Mutating an antibody Fv against Lysobacter lysozyme

The starting design was an antibody Fv, a pair of heavy and light variable domains, seated against short strands and neighbouring loops of a lysozyme from Lysobacter.

Target sequence: MLLLAAGLIRPWEGVRYTPYVDPVGVLTVCYGSTKNVDPNRKYTKAECQARLDADMREADAAVRRCVAREMPDGVRAALISLTFNVGPKPVCVGSPGKFARAGDWPNTCKSLELYKYAGGRVYRGLVLRRADERRVCEQGLR

Starting design: VH: QVQLVQSGAEVKKPGASVKVSCKASGYGVLKKVIHWVRQAPGQGLEYMGWINQEYGLINYAQKFQGRVTMTRDTSISTVYMEVRRLRSDDTAVYYCATLAPFSNVWGQGTLVTVSS VL: DIVMTQSPSSLSASVGDRVTITCRASQNVSNELHWYQHEPGKAPKLLIYAASSLQGGVTSRFSGSGSGTDFTLTISTLQPEDFATYYCLQAQTLIYTFGGGTKVDIK

Folding the sequences together gives this model.
């Protein structure tokens, strides 16, 4: 399940070994890692993998905390990937979390498409990323 | 929906210091990097550096290393930029800004006048 | 720090003219090049981001092109409200760099 989430996250995030400021103004490195980023150094492949693993575990913890029930592996992987990308609010207080707490997996997966905005604007990369996550989410419903 | 509000205009003598504040409001502002930019009369925009509010991480443009200090107070969502040992060529309007395409917000500017 | 060389430093033009402004970076900045309009007494306004993307609320008379080291801002049909100073900004590196600016005056 974390491997399935990593398969979703890695292609969409890409990797940057040198810190940068992202399109919404956040200091970032590696696979979209924002925690304790040192702007004065370059990061290694091993460090970036460790940050990805830690960030995925944090996202999974938020998913488990806010949706405290069993769910199909694909649904959980998609929620981890969404939480990794946009933070815990969709699963903790938004529609994906509401549907998942109710066990409504089809609507959980469909609601991922609500999160296609950056800075108040629809972003094609987010539309495509949400569609990829939905595909994995719905595969878990077999 | 980010807003940046700066402290008011200041007049200083050469050799003094000035500390300009930039108060941020809006959702998620503590995670955002705040950049500082100035413009002297008749000159172009000049990039000074940035501060990450959440962790206090800072990076200065080379020209300003050693004379500029950036700090923050996360309890009031405010960053500060201090220029020491002021010279007449430090007379400028100083801006704080997010400088991000999807969150591009500027403070109103703070005129600092250095005169003898 | 990356050096941004902007040209021309000033120009005079008439309403209706096509105006072209260039920026050259001292090293590759990919598409991390943004264009700002600056009127005296106001904060700078973002026009074009990522070399060629038009910011929301900005008139389509403005367009941007280029990648890597050479970038161009074009105003297709100059209007009275377009008389301002224009700056490129590279944001590829952690320390950003503005070009020297191009003042566009009415002829």
């Amino acid at each position: 399940m974390l491997l399935l989430a990593a398969g979703l996250i890695r292609p969409w995030e890409g990797v940057r070994y040198t810190p940068y400021v992202d399109p919404v103004g956040v200091l970032t490195v590696c696979y979209g890692s924002t925690k304790n980023v040192d702007p004065n150094r370059k990061y290694t492949k091993a460090e970036c993998q460790a940050r990805l693993d830690a960030d995925m575990r944090e996202a999974d913890a938020a998913v488990r905390r806010c949706v405290a029930r069993e769910m199909p592996d694909g649904v959980r992987a998609a929620l981890i990937s969404l939480t990794f990308n946009v933070g815990p609010k969709p699963v903790c207080v938004g529609s994906p979390g509401k549907f998942a707490r109710a066990g409504d997996w089809p609507n959980t997966c469909k609601s991922l498409e609500l999160y296609k905005y950056a800075g108040g604007r629809v972003y094609r990369g987010l539309v495509l990323r949400r569609a990829d996550e939905r595909r994995v989410c719905e595969q878990g419903l077999r | 929906q980010v807003q940046l509000v700066q402290s008011g205009a200041e007049v200083k003598k050469p050799g003094a210091s000035v500390k300009v504040s930039c108060k941020a409001s809006g959702y998620g502002v503590l995670k955002k990097v705040i950049h500082w930019v100035r413009q002297a009369p008749g000159q172009g925009l000049e990039y000074m550096g940035w501060i990450n509010q959440e962790y206090g991480l800072i990076n200065y443009a080379q020209k300003f290393q050693g004379r500029v200090t950036m700090t923050r107070d996360t309890s009031i969502s405010t960053v500060y930029m201090e220029v020491r040992r002021l010279r007449s060529d430090d007379t400028a309007v100083y801006y704080c800004a997010t400088l991000a395409p999807f969150s591009n917000v500027w403070g109103q500017g703070t005129l600092v006048t250095v005169s003898s | 720090d990356i050096v941004m060389t902007q040209s021309p430093s000033s120009l005079s033009a008439s309403v209706g003219d096509r105006v072209t402004i260039t920026c050259r970076a001292s090293q590759n900045v990919s598409n991390e090049l943004h264009w700002y309009q600056h009127e005296p007494g106001k904060a700078p306004k973002l026009l074009i981001y990522a070399a060629s993307s038009l910011q929301g609320g900005v008139t389509s008379r403005f367009s941007g092109s280029g990648s890597g080291t050479d970038f161009t801002l074009t105003i297709s049909t100059l209007q009275p409200e377009d008389f301002a100073t224009y700056y490129c900004l590279q944001a590829q590196t952690l320390i950003y760099t503005f070009g020297g600016g191009t003042k566009v005056d009415i002829k």

Binder residues carry H: for the heavy chain or L: for the light chain, and residues without a prefix belong to the target. Numbering runs sequentially along each chain and follows no antibody scheme. All structures and binding effects described here were predicted by computation, not measured.

The heavy chain made most of the interface. Its CDR-H3 loop, from H:Ala100 to H:Ser103, lay against Pro23 and Val24, with H:Phe102 also reaching Tyr123. In CDR-H1, H:Lys32 and H:Val33 hydrogen bonded to the backbone of Val24 and Gly25, respectively. CDR-H2 covered Leu27, Asn36, Pro39 and Asn40, while L:Leu94 in CDR-L3 rested on Pro19, Tyr20 and Pro39. Each variant was made from the best design so far, called the template, and compared with it.

Predicted affinity after H:Pro101Asp stood far below that of the template. The proline had rested against Pro23, and the variant could not be placed on the target with confidence. Aspartate probably loosened CDR-H3 while bringing a charge up to a nonpolar ring. The proline stayed.

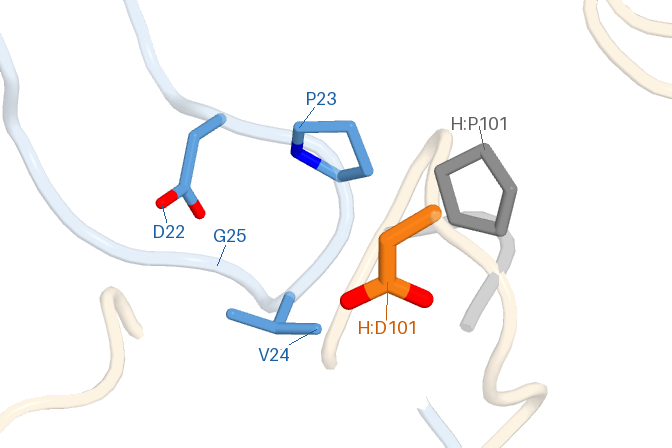
H:Pro101Asp laid onto the template's pose beside Asp22, Pro23, Val24 and Gly25, with the old side chain gray, the new one orange and target residues blue. Dashes in these pictures mark polar contacts in a single prediction; the text follows the consensus of the predictions, so the two can differ.

Judged against the template, H:Leu57Ile, H:Ala100Gly and H:Phe102Leu together conferred greatly diminished predicted binding. The original residues had touched Pro39, Val24 and the patch around Pro23 and Tyr123, respectively, and no reliable pose emerged without them. Smaller side chains and a flexible glycine may have undermined CDR-H3, but no single mutation could be blamed. None was kept.

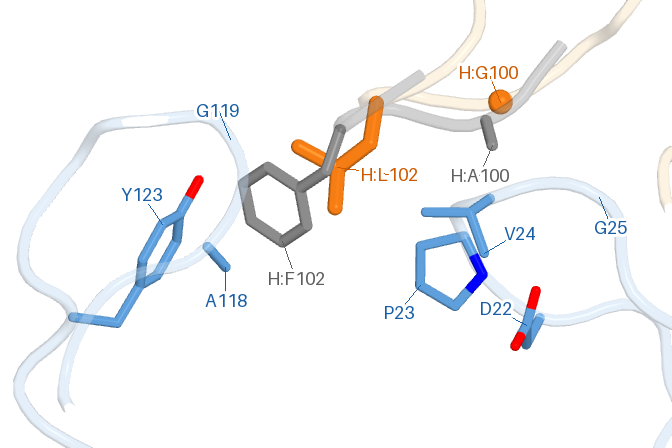
H:Phe102Leu and H:Ala100Gly near Pro23, Val24, Ala118 and Tyr123.

H:Ser103Leu was predicted to be strongly unfavorable for binding. The small serine had sat against Val24, whereas the leucine variant had no dependable placement. Leucine might seem a natural partner for valine, but there may have been too little room for it. The starting design remained the template.

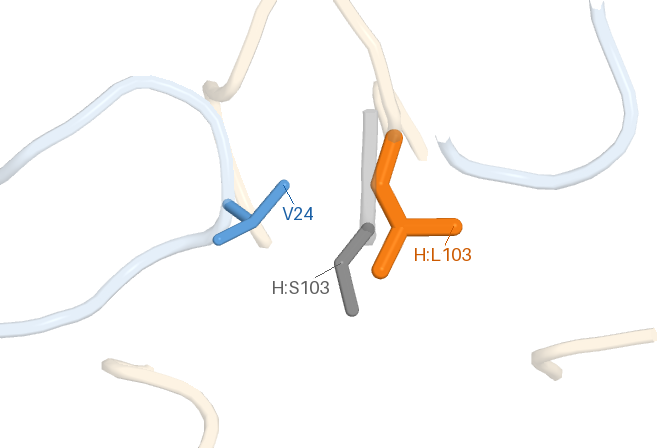
H:Ser103Leu beside Val24.

After H:Asn52Leu in CDR-H2, computed affinity stood above that of the template. The asparagine had made no steady contact, while leucine packed against Leu27, plausibly helping by covering a hydrophobic side chain with another. Hydrogen bonds also appeared elsewhere, from H:Tyr55 to the backbone of Asn36 and between the backbone of L:Gln92 and Arg16. This variant became the template.

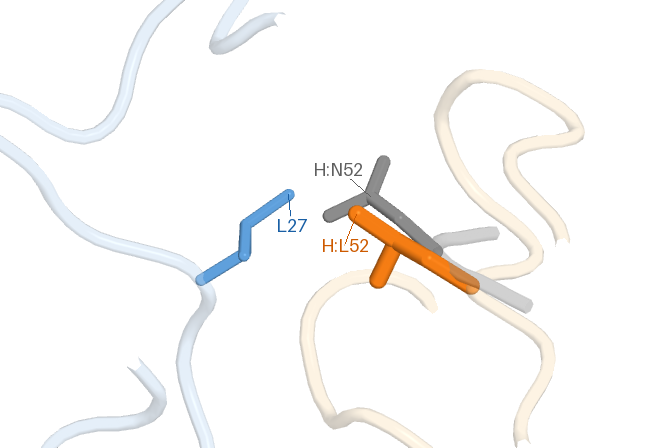
H:Asn52Leu beside Leu27.

Against that template, H:Asn59Gln conferred improved binding in the model. This CDR-H2 asparagine had hydrogen bonded to Asn40 at the start, but by now only grazed Pro39 and Asn40. Glutamine bonded to Asn40 and to the backbone of Pro39, suggesting that its extra methylene brought the same amide chemistry within better reach. It was carried forward.

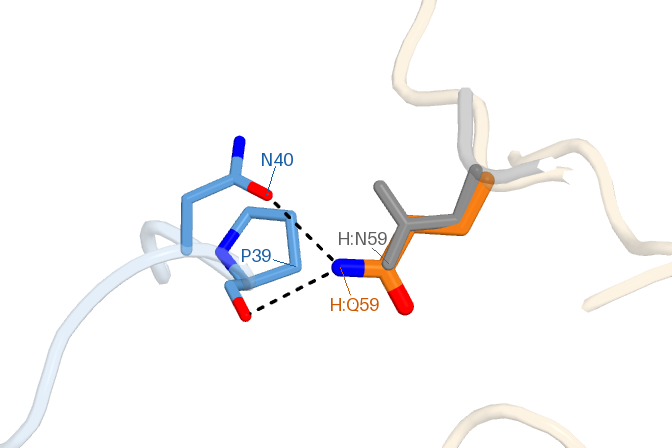
H:Asn59Gln with Pro39 and Asn40.

L:Gln92Trp in CDR-L3 was about neutral for predicted binding. The hydrogen bond to Arg16 came from the binder's backbone and survived the swap. Tryptophan also packed against that arginine, but the added contact brought no clear benefit, and the template was unchanged.

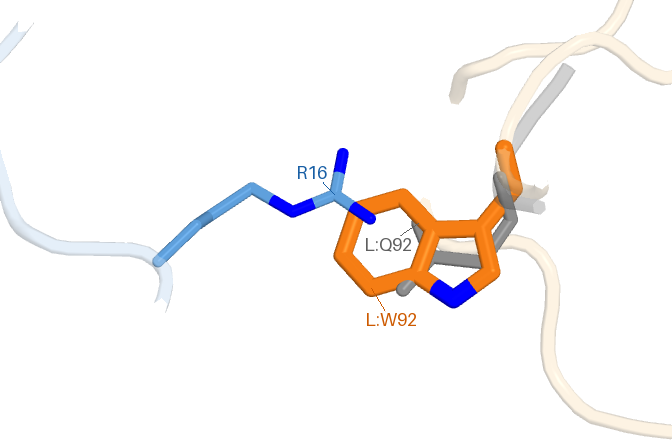
L:Gln92Trp beside Arg16.

Modelled affinity after H:Gln59Phe fell far below that of the template. The ring lay against Pro39 and Asn40 but could not replace glutamine's hydrogen bonds to them. L:Gln92 also lost its bond to Arg16, and L:Leu94 lost a contact with Leu27. This target loop appeared to need a polar partner more than added surface, so glutamine stayed.

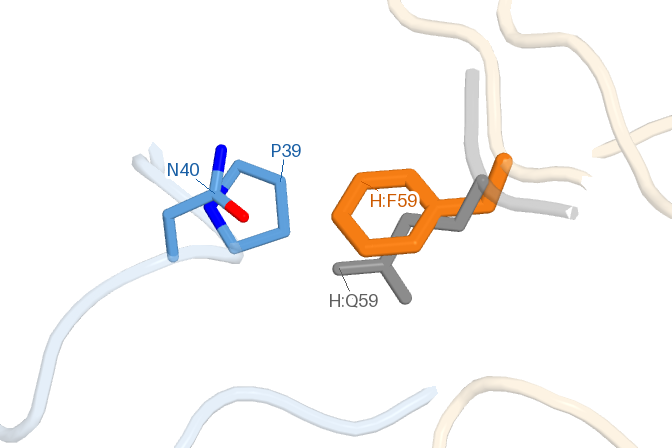
H:Gln59Phe with Pro39 and Asn40.

Compared with the template, H:Phe102Met conferred essentially no change in expected binding. Methionine preserved the backbone hydrogen bond with Pro23 and the packing against Pro23, Val24 and Tyr123, though it missed Ala118, which phenylalanine now reached. A long, flexible hydrophobic side chain seemed able to stand in for the ring. The template kept phenylalanine.

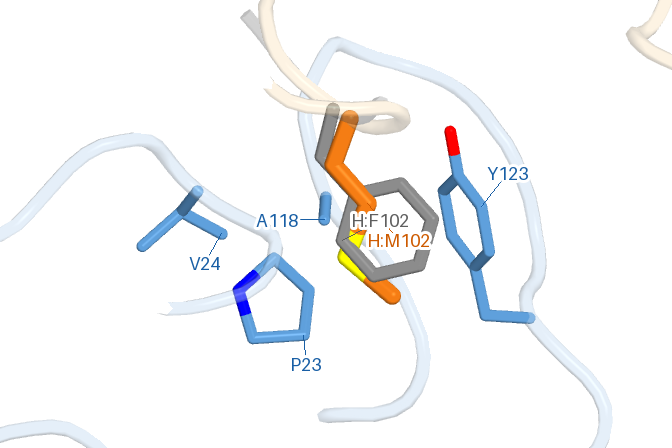
H:Phe102Met among Pro23, Val24, Ala118 and Tyr123.

L:Leu94Met was computed to be roughly neutral for binding. Both side chains touched Pro19, Tyr20 and Leu27, with methionine trading Pro39 for Val21. Elsewhere, H:Gln59 gained packing against Pro39 and H:Phe102 lost Ala118. It looked like an even exchange of nonpolar contacts, and leucine was retained.

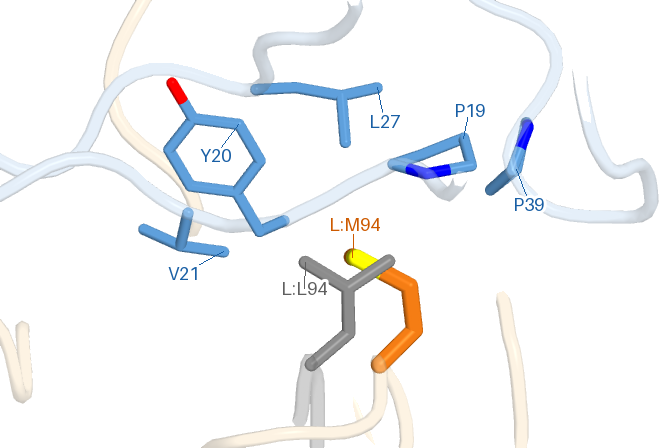
L:Leu94Met among Pro19, Tyr20, Val21, Leu27 and Pro39.

With H:Tyr55Arg, L:Tyr49Phe and L:Gln92Trp combined, predicted affinity rose above that of the template. In CDR-H2, arginine still lay against Asn36 but hydrogen bonded to the backbone of Val37, where tyrosine had used that of Asn36. In the light framework, phenylalanine settled against Tyr123, which the old tyrosine had only brushed. Tryptophan again added packing on Arg16. Its neutral result alone suggested that the gain came from one of its partners or from the combination, but these were not separated. All three entered the template.

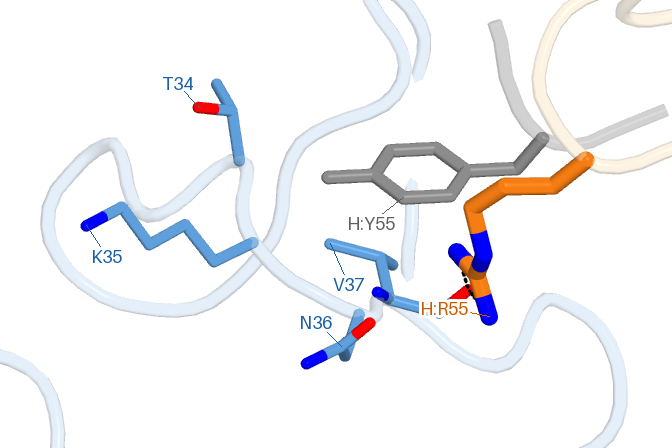
H:Tyr55Arg near Thr34, Lys35, Asn36 and Val37.

Judged against the new template, H:Arg55Asn, H:Gln59Asn and L:Leu94Val conferred much weaker computed binding. Every side chain became shorter. H:Asn55 had no lasting contact, H:Asn59 merely skimmed Pro39 and Asn40 without hydrogen bonds, and L:Val94 held Pro19 but let go of Tyr20, Leu27 and Pro39. Lost reach was the likely common cause, although each mutation's share was unknown. The variant was dropped.

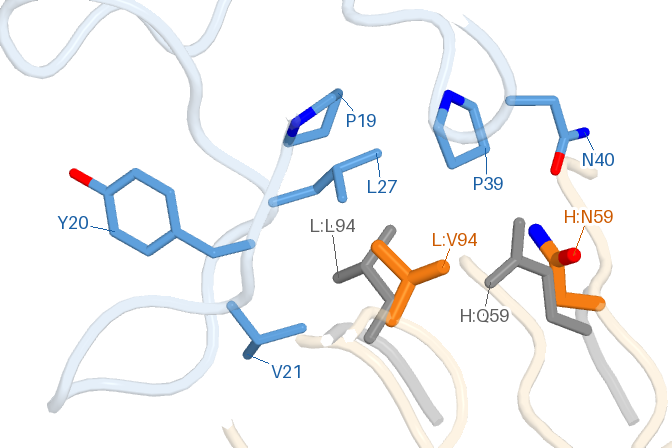
L:Leu94Val and H:Gln59Asn with Pro19, Tyr20, Leu27, Pro39 and Asn40.

The combination of H:Arg55Val, H:Leu57Phe and H:Phe102Tyr was unfavorable for modelled binding. Valine gave up arginine's contacts with Asn36 and Val37, while H:Phe57 stayed on Pro39 and H:Tyr102 kept all of phenylalanine's partners. The visible loss was therefore at H:55, though the new rings could have carried costs of their own. None was adopted.

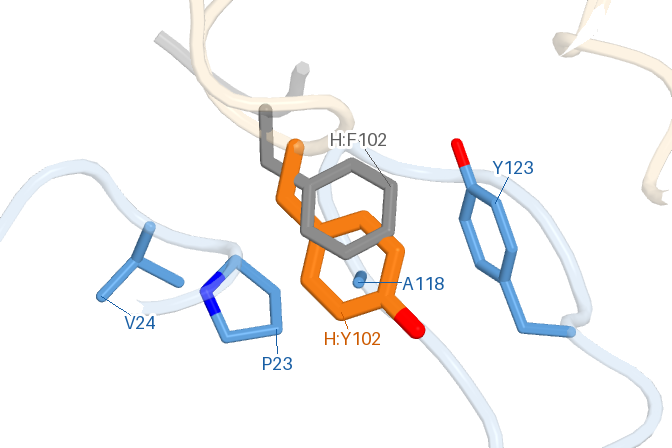
H:Phe102Tyr among Pro23, Val24, Ala118 and Tyr123.

Expected affinity after L:Gly56Gln in CDR-L2 stood about level with that of the template. Glutamine packed against Arg121, which glycine had scarcely reached. Contact between such flexible side chains may be worth little, and the glycine stayed.

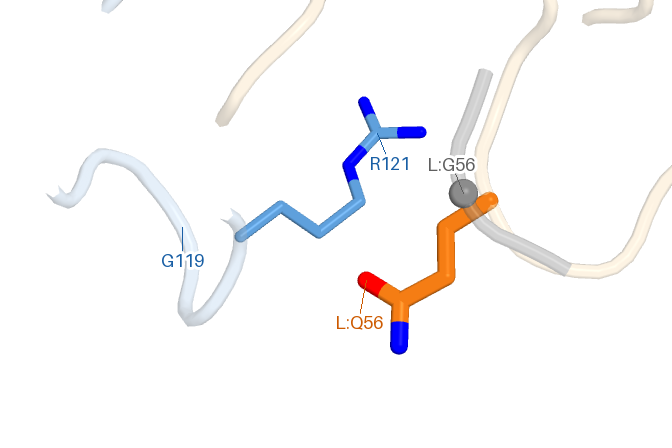
L:Gly56Gln near Gly119 and Arg121.

Relative to the template, H:Arg55Tyr, H:Gln59Asn and L:Trp92Leu conferred sharply diminished binding in the prediction. Tyrosine bonded to the backbone of Asn36 again in place of Val37. Asparagine kept a hydrogen bond to Asn40 but lost the one to the backbone of Pro39, and leucine kept its backbone bond to Arg16 without packing against it. The earlier gain from H:Asn59Gln alone suggested that reversing it explained part of the drop. The template stood.

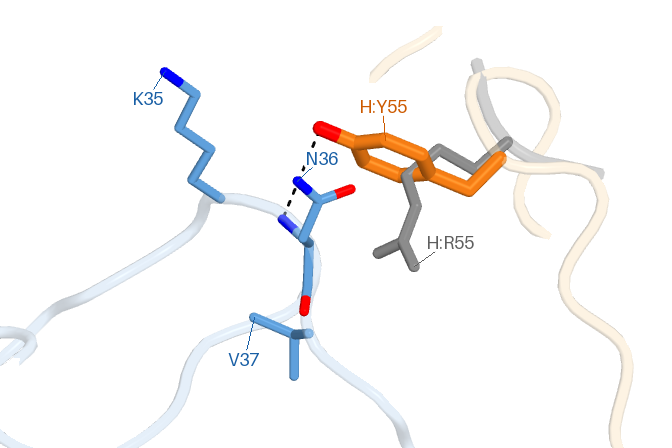
H:Arg55Tyr near Lys35, Asn36 and Val37.

H:Trp50Thr in CDR-H2 was highly unfavorable for predicted binding. Tryptophan had pressed against Pro39, whereas threonine made no stable contact, and H:Gln59 lost its hydrogen bond to that proline's backbone. The large ring probably both covered Pro39 and helped hold the neighbouring glutamine in position. Tryptophan was kept.

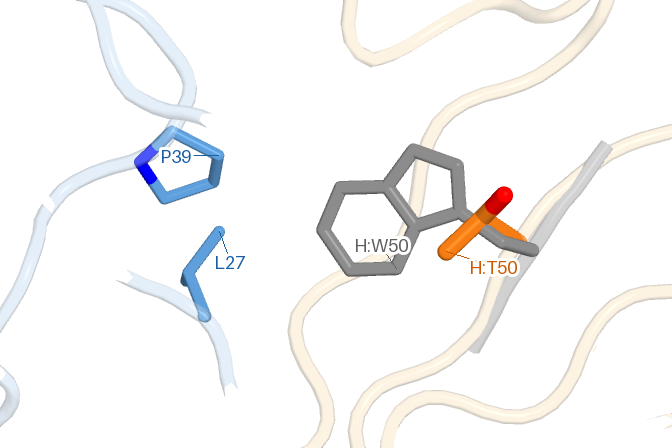
H:Trp50Thr with Leu27 and Pro39.

After H:Leu57Tyr, computed affinity was about level with that of the template. Tyrosine rested on Pro39 as leucine had, while H:Arg55 moved its hydrogen bond from the backbone of Val37 to Asn36. The position seemed to have room for a ring without rewarding it, and leucine remained.

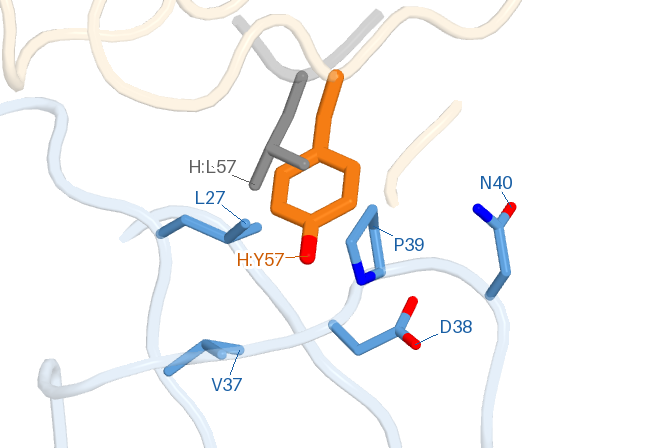
H:Leu57Tyr near Leu27, Val37, Asp38, Pro39 and Asn40.

The best design overall carried H:Asn52Leu, H:Tyr55Arg, H:Asn59Gln, L:Tyr49Phe and L:Gln92Trp. It was predicted to bind far better than the starting design, and its interface was modelled with confidence.

Final design: VH: QVQLVQSGAEVKKPGASVKVSCKASGYGVLKKVIHWVRQAPGQGLEYMGWILQERGLIQYAQKFQGRVTMTRDTSISTVYMEVRRLRSDDTAVYYCATLAPFSNVWGQGTLVTVSS VL: DIVMTQSPSSLSASVGDRVTITCRASQNVSNELHWYQHEPGKAPKLLIFAASSLQGGVTSRFSGSGSGTDFTLTISTLQPEDFATYYCLQAWTLIYTFGGGTKVDIK

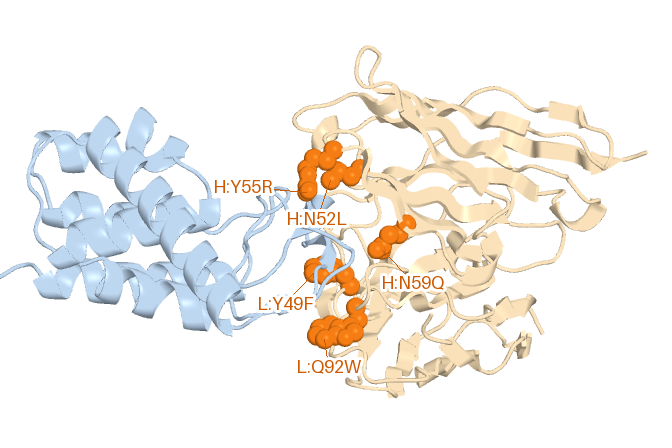
The whole final complex, with the target pale blue, the binder pale orange and the side chains that differ from the start as orange spheres.

The predictions favored a binder that held both the Pro23 to Leu27 stretch and the Asn36 to Asn40 loop. On the first, H:Lys32, H:Val33 and H:Phe102 hydrogen bonded to the target's backbone, surrounded by nonpolar packing. The preferred side chains there were proline at H:101, a small residue such as serine at H:103, a large hydrophobic one such as phenylalanine or methionine at H:102, and leucine at H:52 to cover Leu27. Leucine or methionine at L:94 extended that surface to Pro19 and Tyr20.

On the loop, the predictions favored tryptophan at H:50 against Pro39, leucine or tyrosine at H:57, and glutamine at H:59, long and polar enough to bond to Pro39 and Asn40. Arginine at H:55, phenylalanine at L:49 and tryptophan at L:92 were supported only as a set, and extra packing on Arg16 or Arg121 did little alone. The changes to avoid were aspartate at H:101, leucine's bulk at H:103, a small replacement at H:50, and a shorter or nonpolar side chain at H:59. Shortening H:55 or L:94 also looked risky, though it was only tried alongside other mutations.